The binder covers an exposed β-strand of its target, an ImmA/IrrE family metallo-endopeptidase from Companilactobacillus, along with a helix on one side and a partly hydrophobic patch of strands and loops on the other. All structures and binding outcomes here come from computer prediction, and none from experiment.

Target: MTNNEIKPYLMNIALDNNISVVFFDTLDPYTPPATDIEARCIAMNSRWHNKSEITFQLAHELGHILSGQQSTKVLYFTPYKYGMELEANEYAISLLLPPYLEDKNAWDINVHQFMDHFSIPYHLEDIVIREIKKSL

Starting binder, a 69-residue miniprotein: QRFFVFFVNGDDPVWLVLEATGEPLVSFLEKNPKEIVRVMRKGSRRSDAELIEEVLRLLREAFKEEKAQ

A model of the two together, with the target as the first chain:
Amino acid sequence: MTNNEIKPYLMNIALDNNISVVFFDTLDPYTPPATDIEARCIAMNSRWHNKSEITFQLAHELGHILSGQQSTKVLYFTPYKYGMELEANEYAISLLLPPYLEDKNAWDINVHQFMDHFSIPYHLEDIVIREIKKSL
Amino acid sequence: QRFFVFFVNGDDPVWLVLEATGEPLVSFLEKNPKEIVRVMRKGSRRSDAELIEEVLRLLREAFKEEKAQ
């Protein structure tokens, strides 16, 4: 699955799970996306300063809802890698692996290639390696 | 089963409303499209967080009304 196909793939996951996604085009380029778990709604920033990161951000926000988290507060994306953000990152990576691997052999998997493809922050490398091992 | 997808394109928003089971659900959008667009546009005194949370609140209220009906 090509990079142009990943956003529709994630939006279909949202559709199948009764999750609403709103893309704002009026926010500051540094305002992170957010999730309201109780409403099952995700706010994305289409003006985010690094466009390549938006796909992973969407997968991460879906992870808050789809992993079964609960919160009465709106959750804003942060680079923190523990607790609820860890679970969201783990789920996001697990969503992105199947479409990435669709046209690849298991022995051809390159962790850094996968991370570069989706602009996954490098500090999450250990999480990516762990999720790849689970998928094999 | 209800699902809202919003696309805002400059001053003329483009709405795409998808429903998992078929027909697009537009009753909230038909009633409040200008209200949602006004809120999504950055107001002179609202922070980005205030804009985001107001839109999410409006959507949560719409889902409560759908369930109650």

At the outset, the binder's first strand pairs with the target's Val21 and Phe23, while its third helix lies across the target's Phe24, Leu27, Cys41 and Val74. Each trial swaps binder residues in the working design, the best so far, and is judged against it.

The first trial puts alanine in place of Phe3, leucine in place of Val8 and aspartate in place of Glu53, and is predicted to weaken binding. Phe3 had rested against the target's Ala14, Leu15, Ile19 and Ser20, and Glu53 had hydrogen-bonded to its Tyr76. Shorter side chains may fall short of these partners, but the new complex is too uncertain to tell.

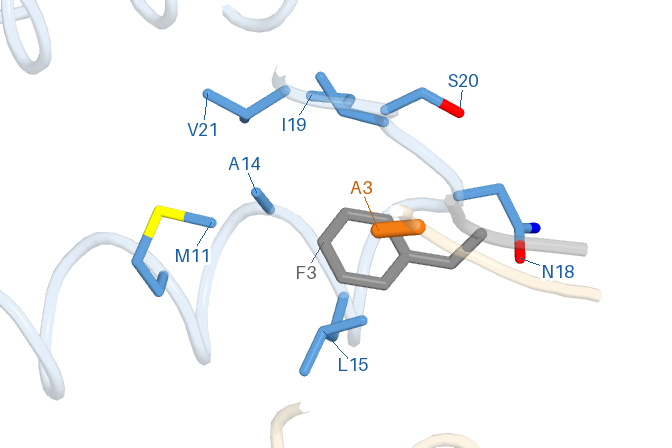
Alanine in place of Phe3 near target Ala14, Leu15, Ile19 and Ser20, with the old side chain gray, the new one orange and target residues blue. The close-ups each come from a single predicted structure, whose polar contacts are dashed; the text goes by what most predictions agree on, which may be fewer bonds.

Phenylalanine in place of both Glu19 and Leu56, aspartate in place of Lys34 and glutamate in place of Ala49 bring a predicted gain and become the working design. The binder shifts on the target. Phe56 keeps the leucine's contacts with target Asp36, Cys41 and Val74 and adds Thr35, Ile42 and Ala43, suggesting room for a broad ring. Glu49 adds a backbone hydrogen bond to the target's Tyr76, Phe19 grazes its Met11 and Val21, and Asp34 stays clear. No single swap can claim the gain.

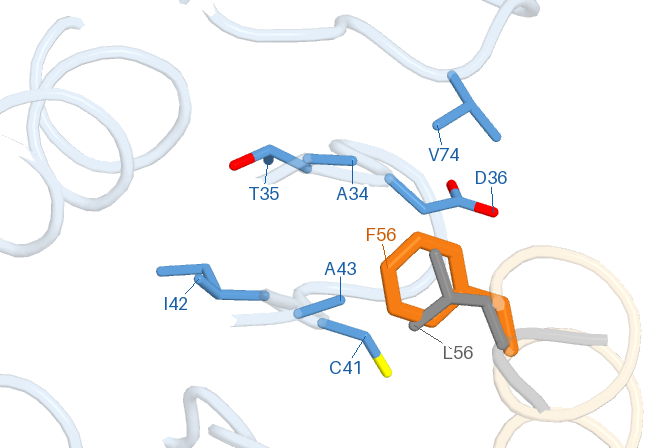
Phenylalanine in place of Leu56, among target Asp36, Cys41, Ile42, Ala43 and Val74.

Serine in place of Gln1 with tyrosine in place of Phe63 leaves predicted binding about level, and the working design stands. Both sit at the fringe: position 1 loses a faint touch on target Leu15, and ring 63 trades one on Ser20 for one on Arg40.

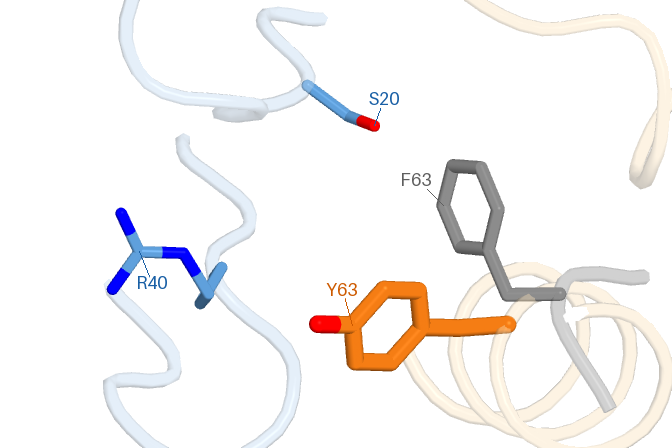
Tyrosine in place of Phe63, with target Ser20 and Arg40.

Tyrosine in place of Phe63, now with alanine in place of Gly43, again makes little predicted difference and is not kept. The new hydroxyl can hydrogen-bond to target Ser20, but an exposed bond may merely replace one to water. Position 43 stays out of the interface.

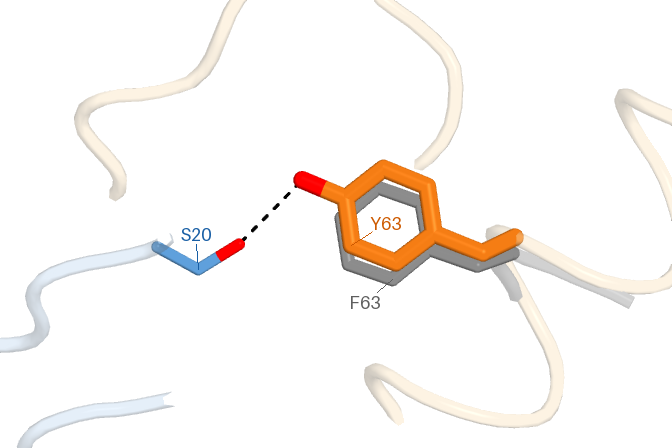
Tyrosine in place of Phe63, beside target Ser20.

Lysine in place of Ala20, asparagine in place of Lys42, glutamate in place of Asp48 and arginine in place of Glu49 are disfavored by the calculation. The binder moves, and position 20 leaves target Leu15. Glu48 keeps its hydrogen bonds to target Asp28 and Thr31 but fits less snugly against the latter, while Arg49 loses the backbone bond to Tyr76. Position 42 makes no lasting contact either way.

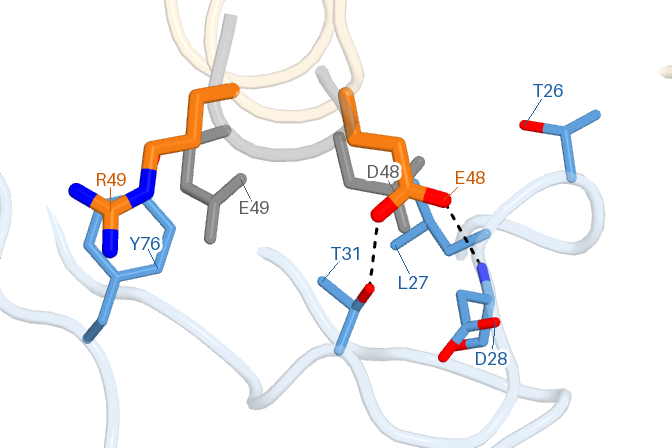
Glutamate in place of Asp48 and arginine in place of Glu49, with target Leu27, Asp28, Thr31 and Tyr76.

Serine in place of Gln1, lysine in place of Trp15 and isoleucine in place of Leu18 are predicted to strengthen binding, and all are carried forward. Where tryptophan only brushed target Asp25, lysine lies against it and pairs backbone to backbone, bringing a positive charge near the acid. Ile18 settles on target Val22, Ser1 on Leu15, and the binder's Phe19 now reaches Phe23. The binder's second strand seems better seated, perhaps helped by isoleucine's preference for β-structure.

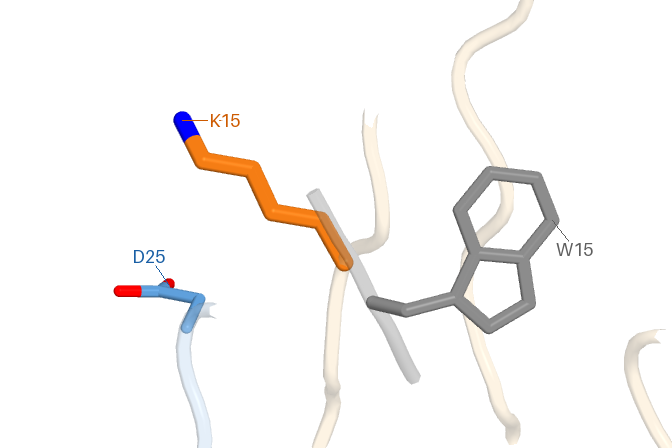
Lysine in place of Trp15, beside target Asp25.

A predicted loss follows from asparagine in place of Val14, isoleucine in place of Val17 and valine in place of Phe19. Position 14 loosens from target Thr26, and the smaller Val19 keeps target Met11 but misses Phe23. Backbone bonds from binder positions 15, 17 and 19 to the target strand all disappear, which suggests that the pairing is fraying.

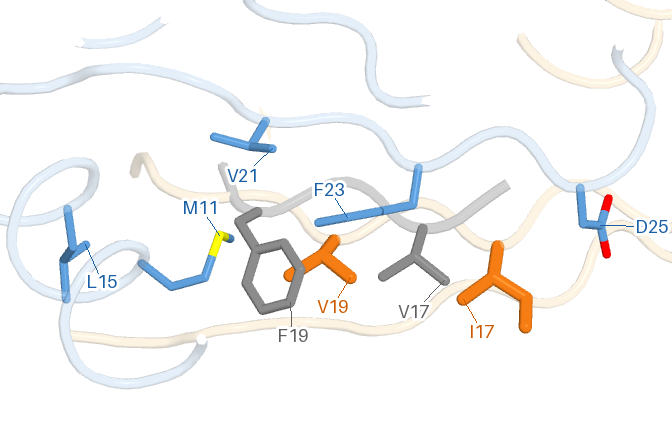
Valine in place of Phe19 and isoleucine in place of Val17, with target Met11, Val21, Phe23 and Asp25.

Tyrosine in place of Lys15, leucine in place of Glu53 and alanine in place of Val55 are strongly disfavored. Tyr15 still touches target Asp25, but without the charge or the backbone bond, and the binder's Val17 comes unpaired too. Leu53 keeps target Val74 yet has no polar group to offer Tyr76. Ala55 still meets target Phe24, with less surface to bury.

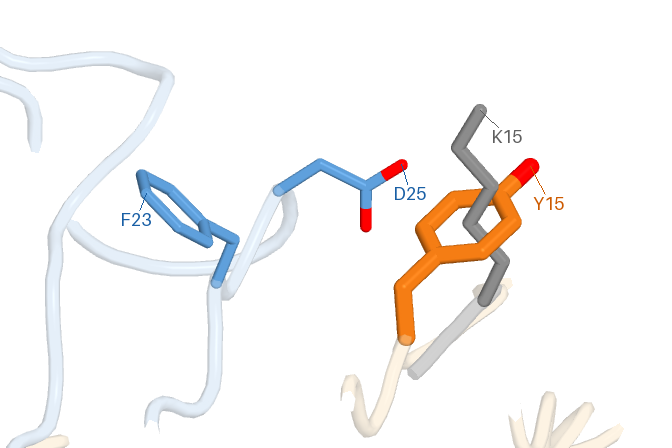
Tyrosine in place of Lys15 near target Phe23 and Asp25, with the old binder overlaid on the new pose.

Glutamate in place of Phe3 with tyrosine in place of Phe63 is favored by the calculation, giving a new working design. Neither position holds a lasting target contact before or after, so Phe3 had already left its starting site. The binder's Thr21 gains a hydrogen bond to target Ser20, but the contacts do not explain how the swaps help.

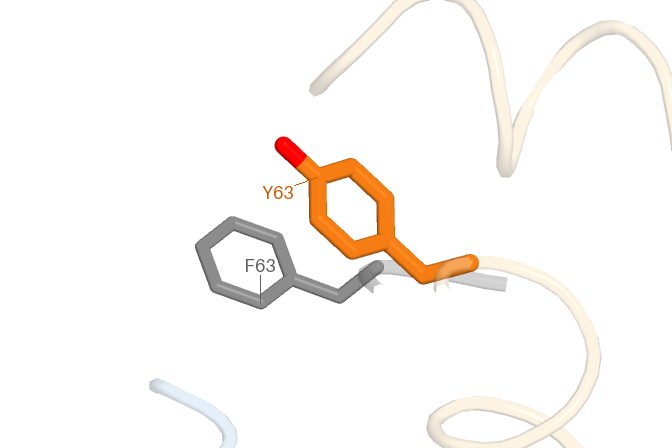
Tyrosine in place of Phe63, with no target residue near enough to draw.

Valine in place of Ala20 and asparagine in place of Thr21 produce a large predicted loss. Thr21 had nestled against target Leu15 and Asn18 and hydrogen-bonded to Asn18 and Ser20, a mixed site suited to its methyl and hydroxyl groups. Asn21 keeps none of this, and Val20 loses a faint touch on Ser20. The binder shifts, and its Lys15 gives up both the backbone bond and a salt bridge to target Asp25.

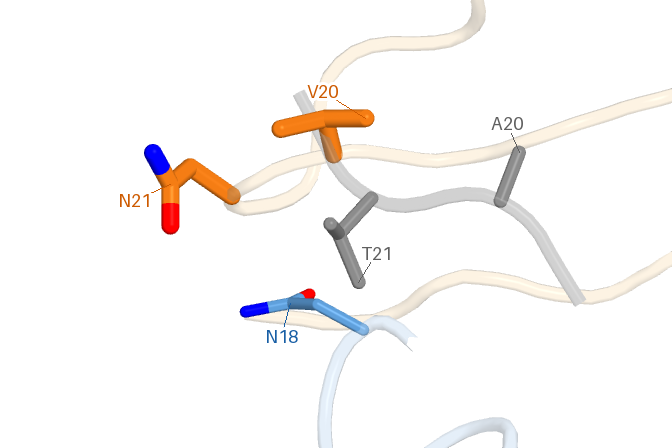
Asparagine in place of Thr21 and valine in place of Ala20 near target Asn18, with the old binder overlaid on the new pose.

Asparagine in place of both Val14 and Thr21, with lysine in place of Leu25, is predicted to weaken binding sharply. None of the new residues holds the target: Val14's contacts with Asp25 and Thr26 vanish along with Thr21's network. The binder slides and its Lys15 lets go again, so both ends of the paired strand appear unmoored.

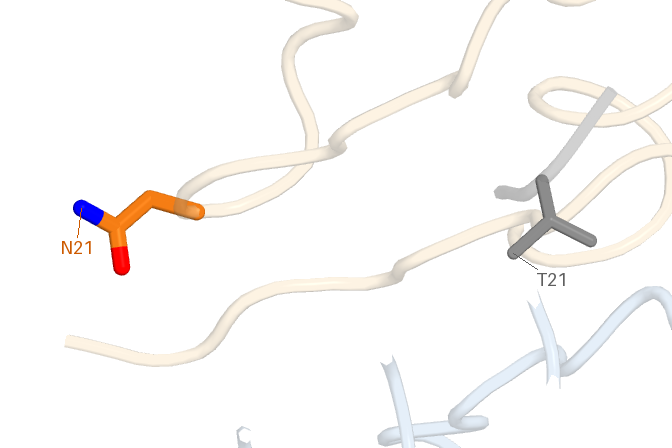
Asparagine in place of Thr21, with the old binder overlaid on the new pose and no target residue near enough to draw.

The calculation heavily disfavors phenylalanine in place of Leu16, glutamine in place of Ala20, glutamate in place of Met40 and tryptophan in place of Glu53. Leu16 had fitted against target Val22 and Phe24, whereas the ring, possibly too bulky, only skims Phe23. Charged Glu40 abandons the methionine's site on target Phe24 and Thr26, and Trp53 loses Val74 and Tyr76. Position 20 still just brushes target Ser20.

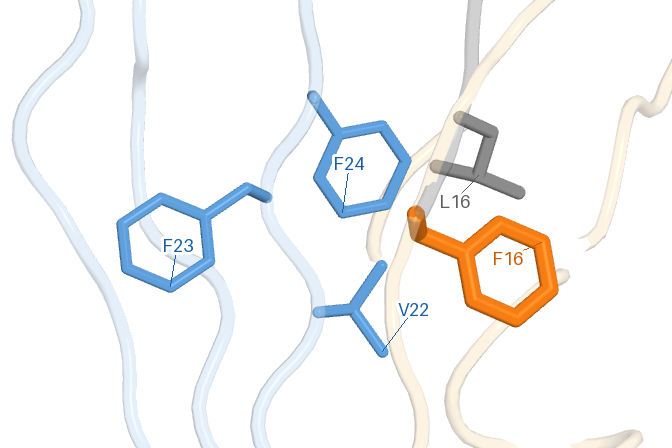
Phenylalanine in place of Leu16, with target Val22, Phe23 and Phe24.

Isoleucine in place of Val17, valine in place of Phe19, asparagine in place of Thr21 and glutamine in place of Glu49 also give a steep predicted loss. This time positions 17 and 19 stay paired with the target, so these side chains need not break the sheet. However, Val19 again misses target Phe23, Asn21 merely grazes Ser20, and Gln49 loses the backbone bond to Tyr76. The salt bridge from the binder's Lys15 goes too.

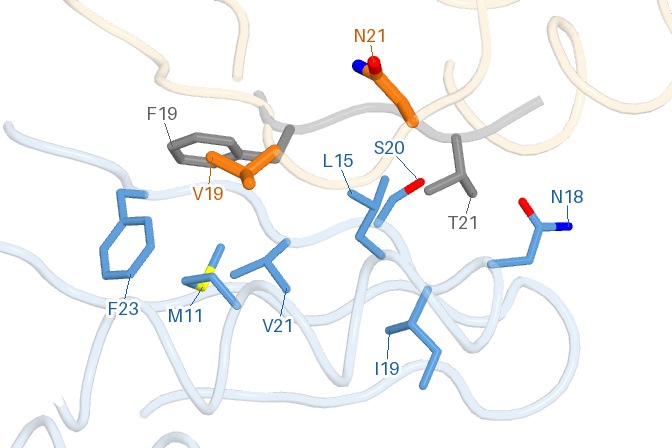
Asparagine in place of Thr21 and valine in place of Phe19, with target Met11, Leu15, Asn18, Ser20 and Phe23.

Phenylalanine in place of Val14, leucine in place of Lys15, lysine in place of Leu16 and glutamate in place of Asp48 are predicted to weaken binding greatly. The strand slips by one residue: binder positions 14, 16 and 18 now pair with target Asp25, Phe23 and Val21, as 15, 17 and 19 did before. The new leucine takes over target Val22 and Phe24, so moving the hydrophobic side chain may have dragged the register along. The salt bridge to target Asp25 is lost, while Glu48 retains the aspartate's hydrogen bonds.

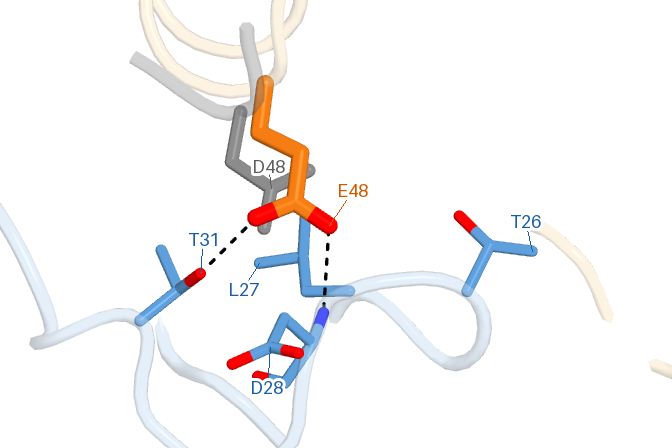
Glutamate in place of Asp48, with target Leu27, Asp28 and Thr31.

Alanine in place of Gly43 with methionine in place of Leu59 is a predicted loss. Met59 meets target Cys41 more firmly than leucine did, and Ala43 remains clear. Elsewhere, though, the binder's Thr21 drops a hydrogen bond to target Ser20, its Glu49 drops one to Tyr76, and its Met40 leaves Phe24. One closer contact apparently cannot pay for these.

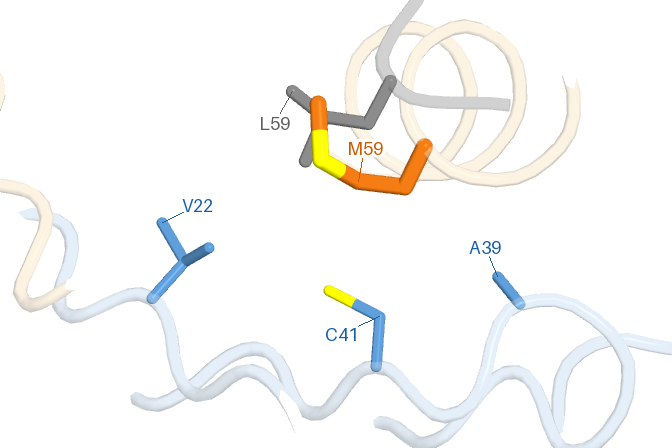
Methionine in place of Leu59, with target Val22, Ala39 and Cys41.

Valine in place of Ala20 and lysine in place of Leu25 are strongly disfavored. Val20 is as marginal a contact as alanine, and Lys25 exchanges a faint touch on target Ser20 for a hydrogen bond to the backbone of Ala39. Meanwhile the binder's Lys15 loses its salt bridge and its Thr21 loses the bond to target Asn18. The swaps may disturb the binder's own packing, a cost the interface would reflect only indirectly.

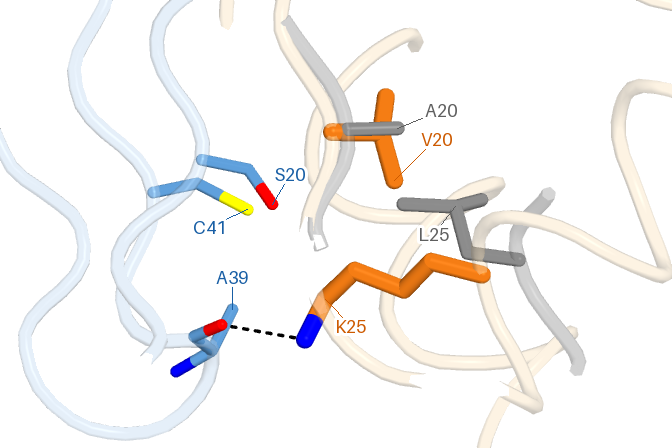
Lysine in place of Leu25 and valine in place of Ala20, with target Ser20, Ala39 and Cys41.

The best design overall is the one from the ninth trial. It carries Ser1, Glu3, Lys15, Ile18, Phe19, Asp34, Glu49, Phe56 and Tyr63, has a confidently modelled interface, and is predicted to bind far better than the start.

Final binder: SREFVFFVNGDDPVKLVIFATGEPLVSFLEKNPDEIVRVMRKGSRRSDEELIEEVFRLLREAYKEEKAQ

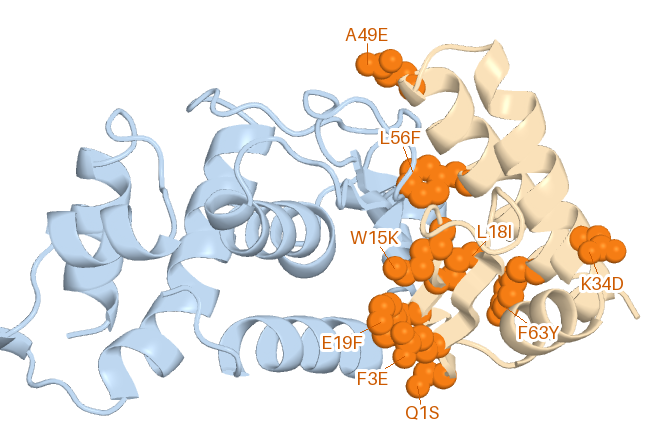
The final complex, with the target pale blue, the binder pale orange and side chains that differ from the start as orange spheres.

The predictions favor a binder strand paired in register with the target's Val21, Phe23 and Asp25, here the second strand where the starting design used the first. It calls for lysine at 15 to meet target Asp25, aliphatic residues at 14, 16 and 18 to cover Thr26, Phe24 and Val22, an aromatic ring at 19 for Met11 and Phe23, and threonine at 21 for Asn18 and Ser20.

On the helices, the favored pattern sets hydrophobic Met40, Leu51, Ile52 and Val55 around target Phe24, and a broad ring at 56 over Cys41, Ala43 and Val74. Polar residues line the rim: the binder's Asp48 bonds to target Asp28 and Thr31, its Glu49 and Glu53 to Tyr76, and its Arg60 to the acids Asp36 and Glu38.

The calculation disfavors designs that enlarge binder Ala20, replace Thr21 with asparagine, shrink Phe19, replace Lys15 or Glu53, or put charge at 16, 25 or 40, though these swaps always came in groups. Above all, the predictions argue against gaining a local contact at the expense of the paired strand and the anchors at its ends.